Designing a minibinder against a CdiI immunity protein

The target is a CdiI immunity protein domain-containing protein from Weeksellaceae. Its binding site is mostly helical, with contributions from loops, and combines nonpolar and aromatic side chains with several acidic ones.

Target sequence: METSKIDEIKENISNSLNYNNIKNLTGSEYEDFVINFFKELNKYKEQGIKKKDIEAFVNDLYTRELALLDDNDKINEEKFSDLVGEIIGFCPSAFFWEIPLDDYIKKWQNIYFPYYK

The starting design is a helical minibinder of 72 residues: SNEFAELGARLQDILDRHERGELPLTEEMVDELSSELKALAREKRGTATPEESRAAPAAHHILVSITKAFRR

The predicted pose of the binder on its target:
């Protein structure tokens, strides 16, 4: 049975973008993870995958992950929330679907990565 | 009705009032709000409508903003 391209993309996102995978990353580990994840998403953009389909899937994934969060892990909860919130459009500036990836990564280098060092 | 949207509106009102200097935040308040959202998420697990799926992450994003504001 062949897996569709969209199903493969969803599986890859789910394997990377989950609370348990992110919560133990600190400093440069979080930075490397986020940059590589956005590079992967950029490949999907170049393949013609629509931003709204990624947003819809990440919204559903975020809702499922909320049930798994615990009360004692607020800083790791914030790492997860910052990443998924950027993808689903809660933030006031453009996401990389609308600007070059390298320019978008500068936002993370200036705002998010210093917070977690 | 959409319980996540209602909670999100309450959270946004709390954050706005805090940022205006009208409502001091306490650890007890933040912990109670966090527990309320997570309990709702567990209640709705596997049954969320598309509208709820959009509203739940939005409510959590506001909660994270409140938590960051309290830490400052």
């Amino acid at each position: 049975m062949e897996t569709s391209k969209i199903d493969e993309i969803k599986e890859n996102i789910s394997n990377s973008l989950n609370y348990n995978n992110i919560k133990n990353l600190t400093g440069s580990e979080y930075e490397d993870f986020v940059i590589n994840f956005f590079k992967e998403l950029n490949k999907y953009k170049e393949q013609g995958i629509k931003k709204k389909d990624i947003e819809a899937f990440v919204n559903d994934l975020y809702t499922r992950e909320l049930a798994l969060l615990d009360d004692n892990d607020k800083i790791n909860e914030e790492k997860f929330s910052d990443l998924v919130g950027e993808i689903i459009g809660f933030c006031p500036s453009a996401f990389f679907w609308e600007i070059p990836l390298d320019d978008y990564i500068k936002k993370w280098q200036n705002i998010y990565f210093p917070y977690y060092k | 009705s959409n319980e996540f949207a209602e909670l999100g509106a309450r959270l946004q009102d709390i954050l706005d009032r805090h940022e205006r200097g009208e409502l001091p935040l306490t650890e007890e308040m933040v912990d109670e709000l966090s527990s309320e959202l997570k309990a709702l998420a567990r209640e709705k697990r596997g049954t969320a409508t598309p509208e709820e799926s959009r509203a739940a992450p939005a409510a959590h994003h506001i909660l994270v903003s409140i938590t960051k504001a309290f830490r400052r």

All structures and binding effects described here are predicted by computation, and none has been measured. Each candidate is made from, and compared with, the parent sequence, meaning the best design so far. Mutations are always in the binder.

1. Changing S to A at position 34 and A to K at position 56 is predicted to destabilize the complex greatly. In the parent, binder S34 on helix 2 grazes target D71, and binder A56 on helix 3 lies just within reach of target T63 and L66. The candidate cannot be placed reliably on the target. A long, charged lysine may not fit where alanine sat, although the mutations are not tested separately. Neither is kept.

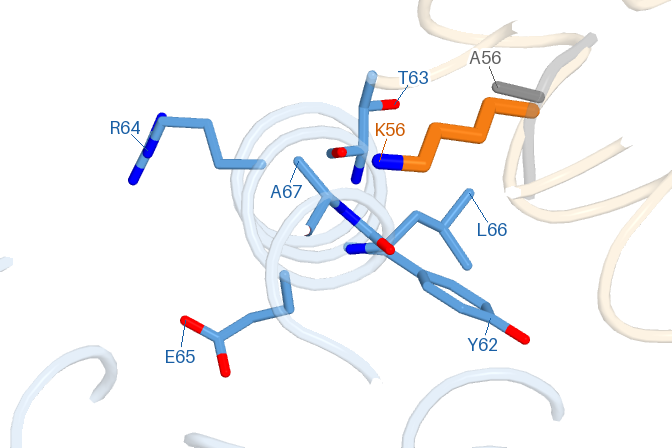
A to K at position 56, overlaid on the parent pose near target T63 and L66, with the old side chain gray, the new one orange and target residues blue. Here and below, any dashes link polar atoms that lie close in one sampled model; the text goes by what most predictions agree on, which may be fewer bonds.

2. The mutations A to G at position 41, A to S at position 56 and V to G at position 64 give a large predicted loss. Binder A41 originally rests against target L66, and binder V64 against target E78 and S81. Glycine removes these side chains and tends to loosen helices, which may explain why no dependable binding arrangement emerges. The parent sequence stands.

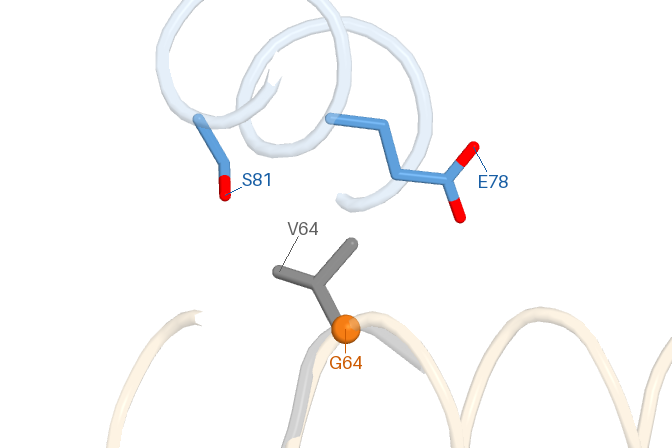
V to G at position 64, overlaid on the parent pose beside target E78 and S81.

3. With L to F at position 63 and R to M at position 71, predicted affinity is essentially unchanged. Binder L63 only brushes target E77, whereas phenylalanine packs against target K74. Methionine meets target I75 but gives up the arginine's salt bridge to target E78 and hydrogen bond to target Y115. New packing may offset the lost polar bonds. The candidate is not adopted.

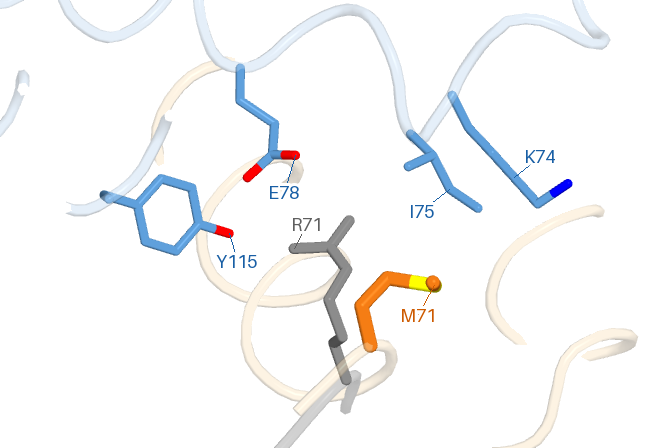
R to M at position 71, with target K74, I75, E78 and Y115.

4. A candidate with S to D at position 34 and A to K at position 58 scores above the parent. Unlike serine, the aspartate hydrogen bonds to the backbone of target N72 and packs against target K74, which binder V30 now also touches. These contacts may outweigh repulsion from nearby target D71 and E77. Binder position 58 lies against target F90 before and after, though a contribution from lysine cannot be excluded. Both mutations enter the parent sequence.

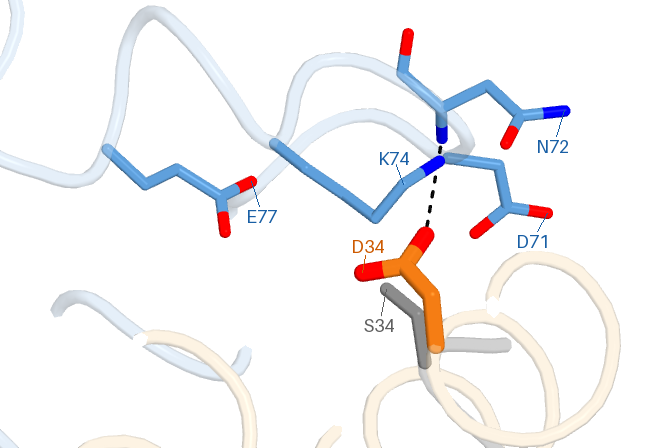
S to D at position 34, with target D71, N72, K74 and E77.

5. Combining D to S at position 34, E to K at position 43 and K to V at position 58 is computed to be unfavorable. Serine hydrogen bonds to target D71 but loses the aspartate's contacts with target N72 and K74. Binder position 43 has no lasting contact in either form, and valine still meets target F90. The result is consistent with a preference for aspartate at binder position 34, without isolating it. The parent is retained.

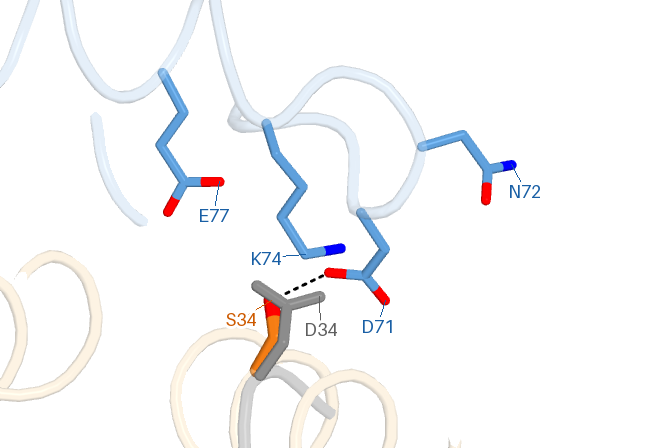
D to S at position 34, with target D71, N72, K74 and E77.

6. After R to F at position 42, A to T at position 56 and T to F at position 67, predicted affinity falls sharply. Binder R42 hydrogen bonds to the backbone of target L69 and pairs with target D71, and a phenylalanine side chain can do neither. The binder also shifts: its position 67 moves from target K74 to target Y62 and L66, and its position 56 to target C91 and P92. Binder K38 releases target D70, suggesting that a weakened hold on this acidic loop is part of the cost. The candidate is discarded.

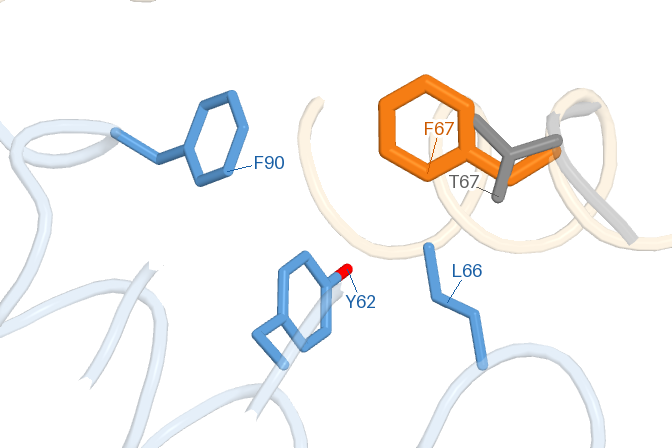
T to F at position 67, with the parent binder overlaid on the new pose near target Y62, L66 and F90.

7. The pair A to L at position 41 and K to E at position 68 scores far below the parent. No trustworthy pose is found. Leucine may be too bulky for the space that binder A41 fills beside target L66. Binder K68 lies along target E78 and Y115 and forms a salt bridge with target D82, so glutamate would probably turn attraction into repulsion. Either could account for the loss, and both are dropped.

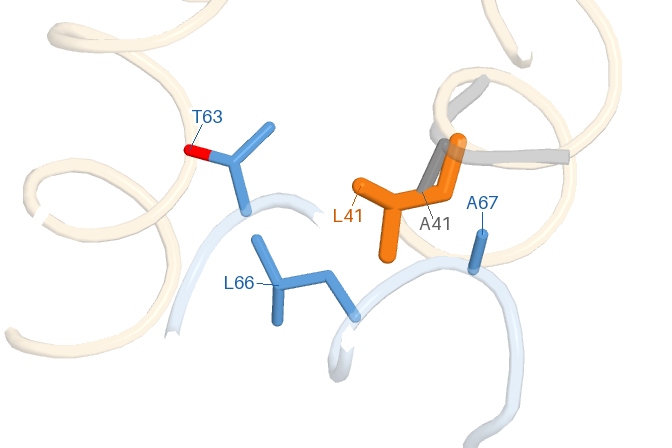
A to L at position 41, overlaid on the parent pose near target T63, L66 and A67.

8. Together, D to S at position 31, A to L at position 56 and P to Y at position 57 are computed to be highly unfavorable. Serine cannot maintain the salt bridge from binder D31 to target K74. The other mutations add bulk to helix 3, where binder P57 already fits against target Y62, T63 and F90. Crowding is plausible, but the candidate has no reliable pose in which to check it. The parent sequence is unchanged.

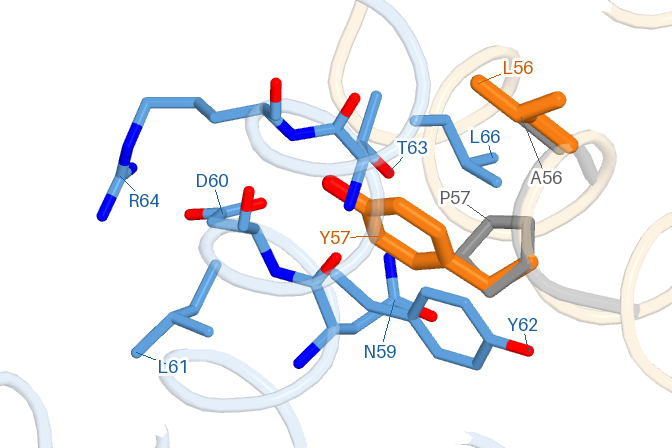
P to Y at position 57 and A to L at position 56, overlaid on the parent pose near target N59, Y62, T63 and L66.

9. Introducing L to F at position 37 and H to Q at position 61 is predicted to stabilize the complex. Binder L37 on helix 2 makes no persistent contact, but the larger phenylalanine reaches the nonpolar side chain of target L66. Glutamine preserves the histidine's packing against target F90 and adds hydrogen bonds to target Y62 and the backbone of target S81. Either or both may supply the gain, which comes despite some lost packing elsewhere. This candidate becomes the parent sequence.

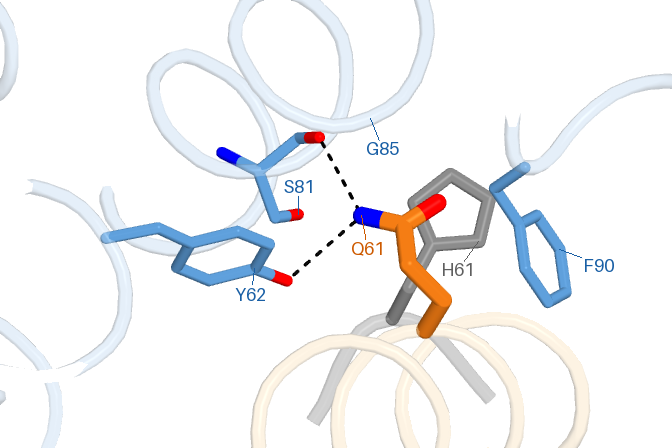
H to Q at position 61, with target Y62, S81, G85 and F90.

10. A candidate carrying E to N at position 19 and E to D at position 51 scores about level with the parent. These binder positions, on helices 1 and 3 respectively, have no consistent target contact before or after, which probably explains their tolerance. Neither mutation is carried forward.

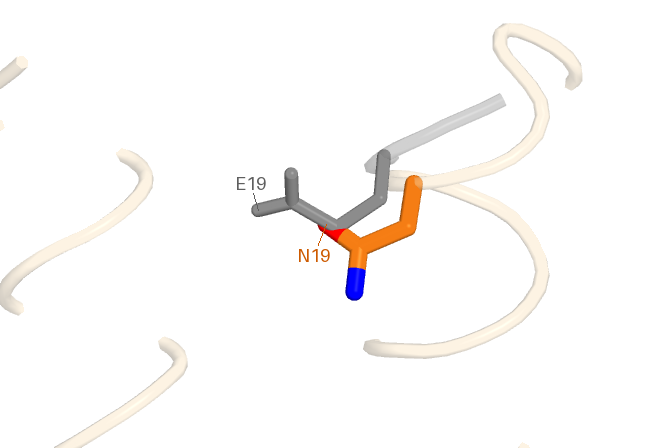
E to N at position 19, with no target residue near enough to be drawn.

11. Changing D to A at position 31, S to V at position 53 and Q to H at position 61 produces a large predicted loss. Alanine removes the salt bridge to target K74. Binder position 53 keeps its backbone hydrogen bond to target T63 but loses the one to target N59. Histidine still touches target F90, without the glutamine's bonds to target Y62 and S81. The binder shifts, perhaps because several polar anchors disappear at once. The parent stays.

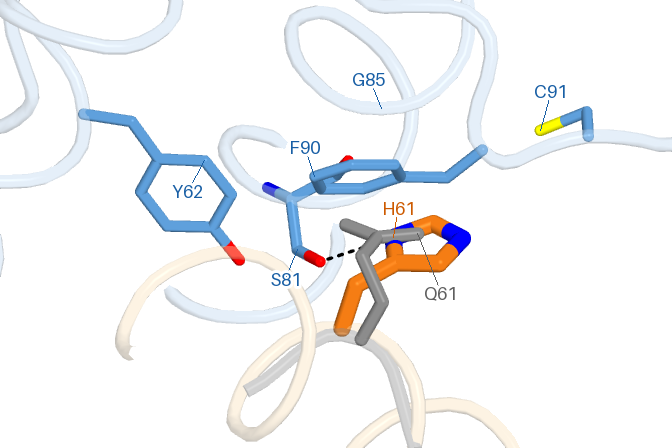
Q to H at position 61, with target Y62, S81, G85, F90 and C91.

12. With A to K at position 56 and R to Q at position 71, predicted affinity falls steeply. The candidate finds no well-defined placement. Neutral glutamine cannot reproduce the salt bridge from binder R71 to target E78, but candidate 3 tolerates losing that bridge. Suspicion therefore rests more on the lysine beside target T63 and L66, which also appears in candidate 1. Both mutations are set aside.

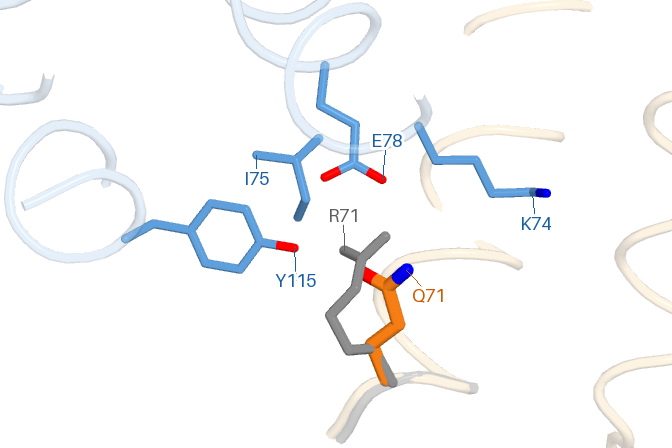
R to Q at position 71, overlaid on the parent pose near target K74, I75, E78 and Y115.

13. The mutations A to S at position 55 and S to G at position 65 are computed to be roughly neutral. Both lie on binder helix 3, and neither position engages the target steadily in either form. Binder P57 regains contact with target T63, with no evident benefit. The parent sequence remains in place.

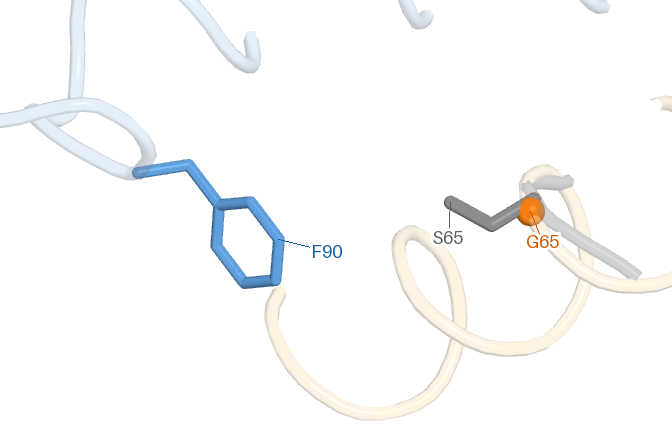
S to G at position 65, with target F90.

14. Pairing S to E at position 53 with R to M at position 71 is predicted to destabilize the complex. The binder backbone at position 53 still bonds to target N59 and T63, but glutamate brings negative charge close to target D60. Methionine loses the bonds to target E78 and Y115 and only skims target I75. Repulsion and lost polar contacts may both contribute, here without the phenylalanine that accompanies methionine in candidate 3. Neither mutation is kept.

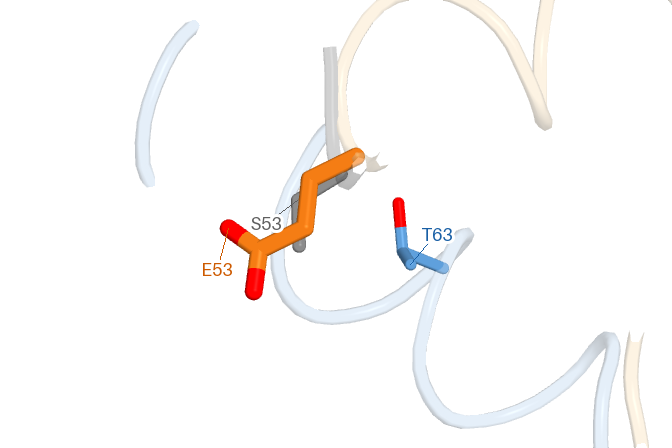
S to E at position 53, with target T63.

15. Changing A to M at position 48, R to Q at position 54 and S to G at position 65 yields a predicted gain. Binder A48, in the loop between helices 2 and 3, has no regular contact, whereas the longer methionine reaches target T63. Binder P57 also packs there, as binder S53 ceases to. Binder position 54 only grazes target N59 in either form, and position 65 stays out of contact. Methionine packing is a plausible explanation, although it is not isolated. All three mutations are carried forward.

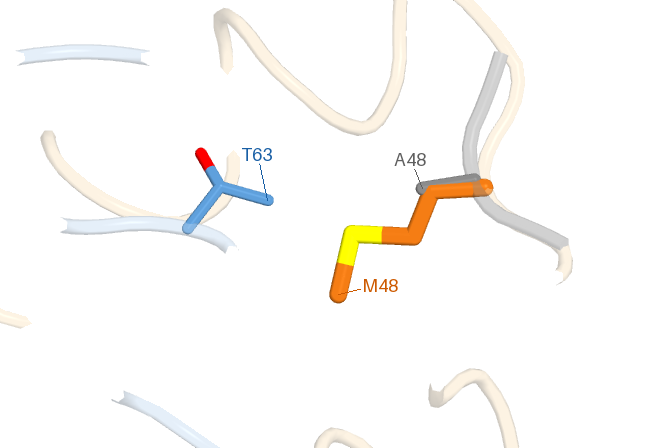
A to M at position 48, with target T63.

16. A candidate with R to Y at position 45, S to L at position 53 and P to E at position 57 scores far below the parent. In the parent, binder R45 rests on target A67, the backbone of binder S53 bonds to target N59 and T63, and binder P57 fits against target Y62 and T63. Added bulk or charge may disrupt this close fit, but without a credible pose the cause remains uncertain. The parent is retained.

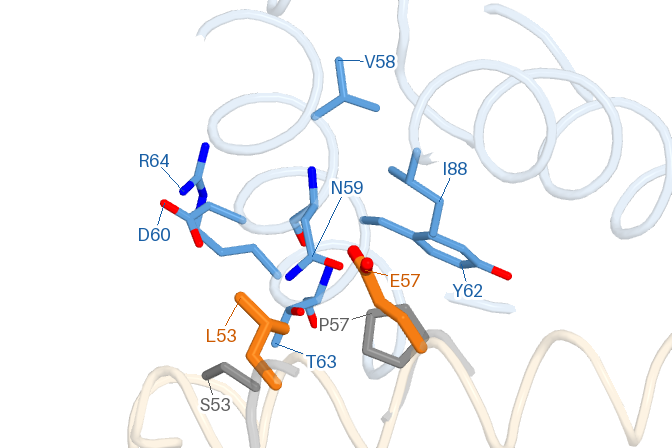
P to E at position 57 and S to L at position 53, overlaid on the parent pose near target N59, D60, Y62 and T63.

The best design overall is candidate 15, which scores far above the starting design and has a confidently predicted interface. It accumulates binder D34 and K58 from candidate 4, F37 and Q61 from candidate 9, and its own M48, Q54 and G65.

Final sequence: SNEFAELGARLQDILDRHERGELPLTEEMVDELDSEFKALAREKRGTMTPEESQAAPKAHQILVGITKAFRR

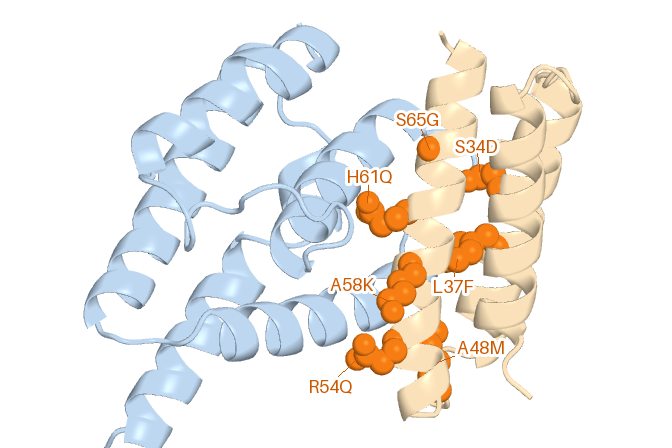
The whole final complex, with the target pale blue, the binder pale orange and side chains that differ from the start shown as orange spheres.

The predictions favor a binder that covers target Y62, T63, L66 and F90 with side chains of matching size. Binder F37 and M48 extend nonpolar groups toward this surface, while compact A41 and P57 suit the closer approaches. Binder H60 and Q61 combine packing with hydrogen bonds to target Y62, binder K58 and I62 lie against target F90, and the small binder S53 bonds through its backbone.

Around this center, the predictions favor complementary charge. Binder K38 and R42 hold the acidic region around target D70, D71 and E77, while binder K68 and R71 pair with target D82 and E78, respectively. Acidic binder D31 and D34 suit the neighborhood of target K74.

The predictions argue against replacing binder A56, since every candidate that does so suffers a large loss. They also discourage changing the size of binder A41 or P57, placing glycine at binder position 64, introducing acids at binder positions 53 or 68, and removing polar anchors without compensation. Because the mutations always come in combination, each of these single-position preferences remains an inference.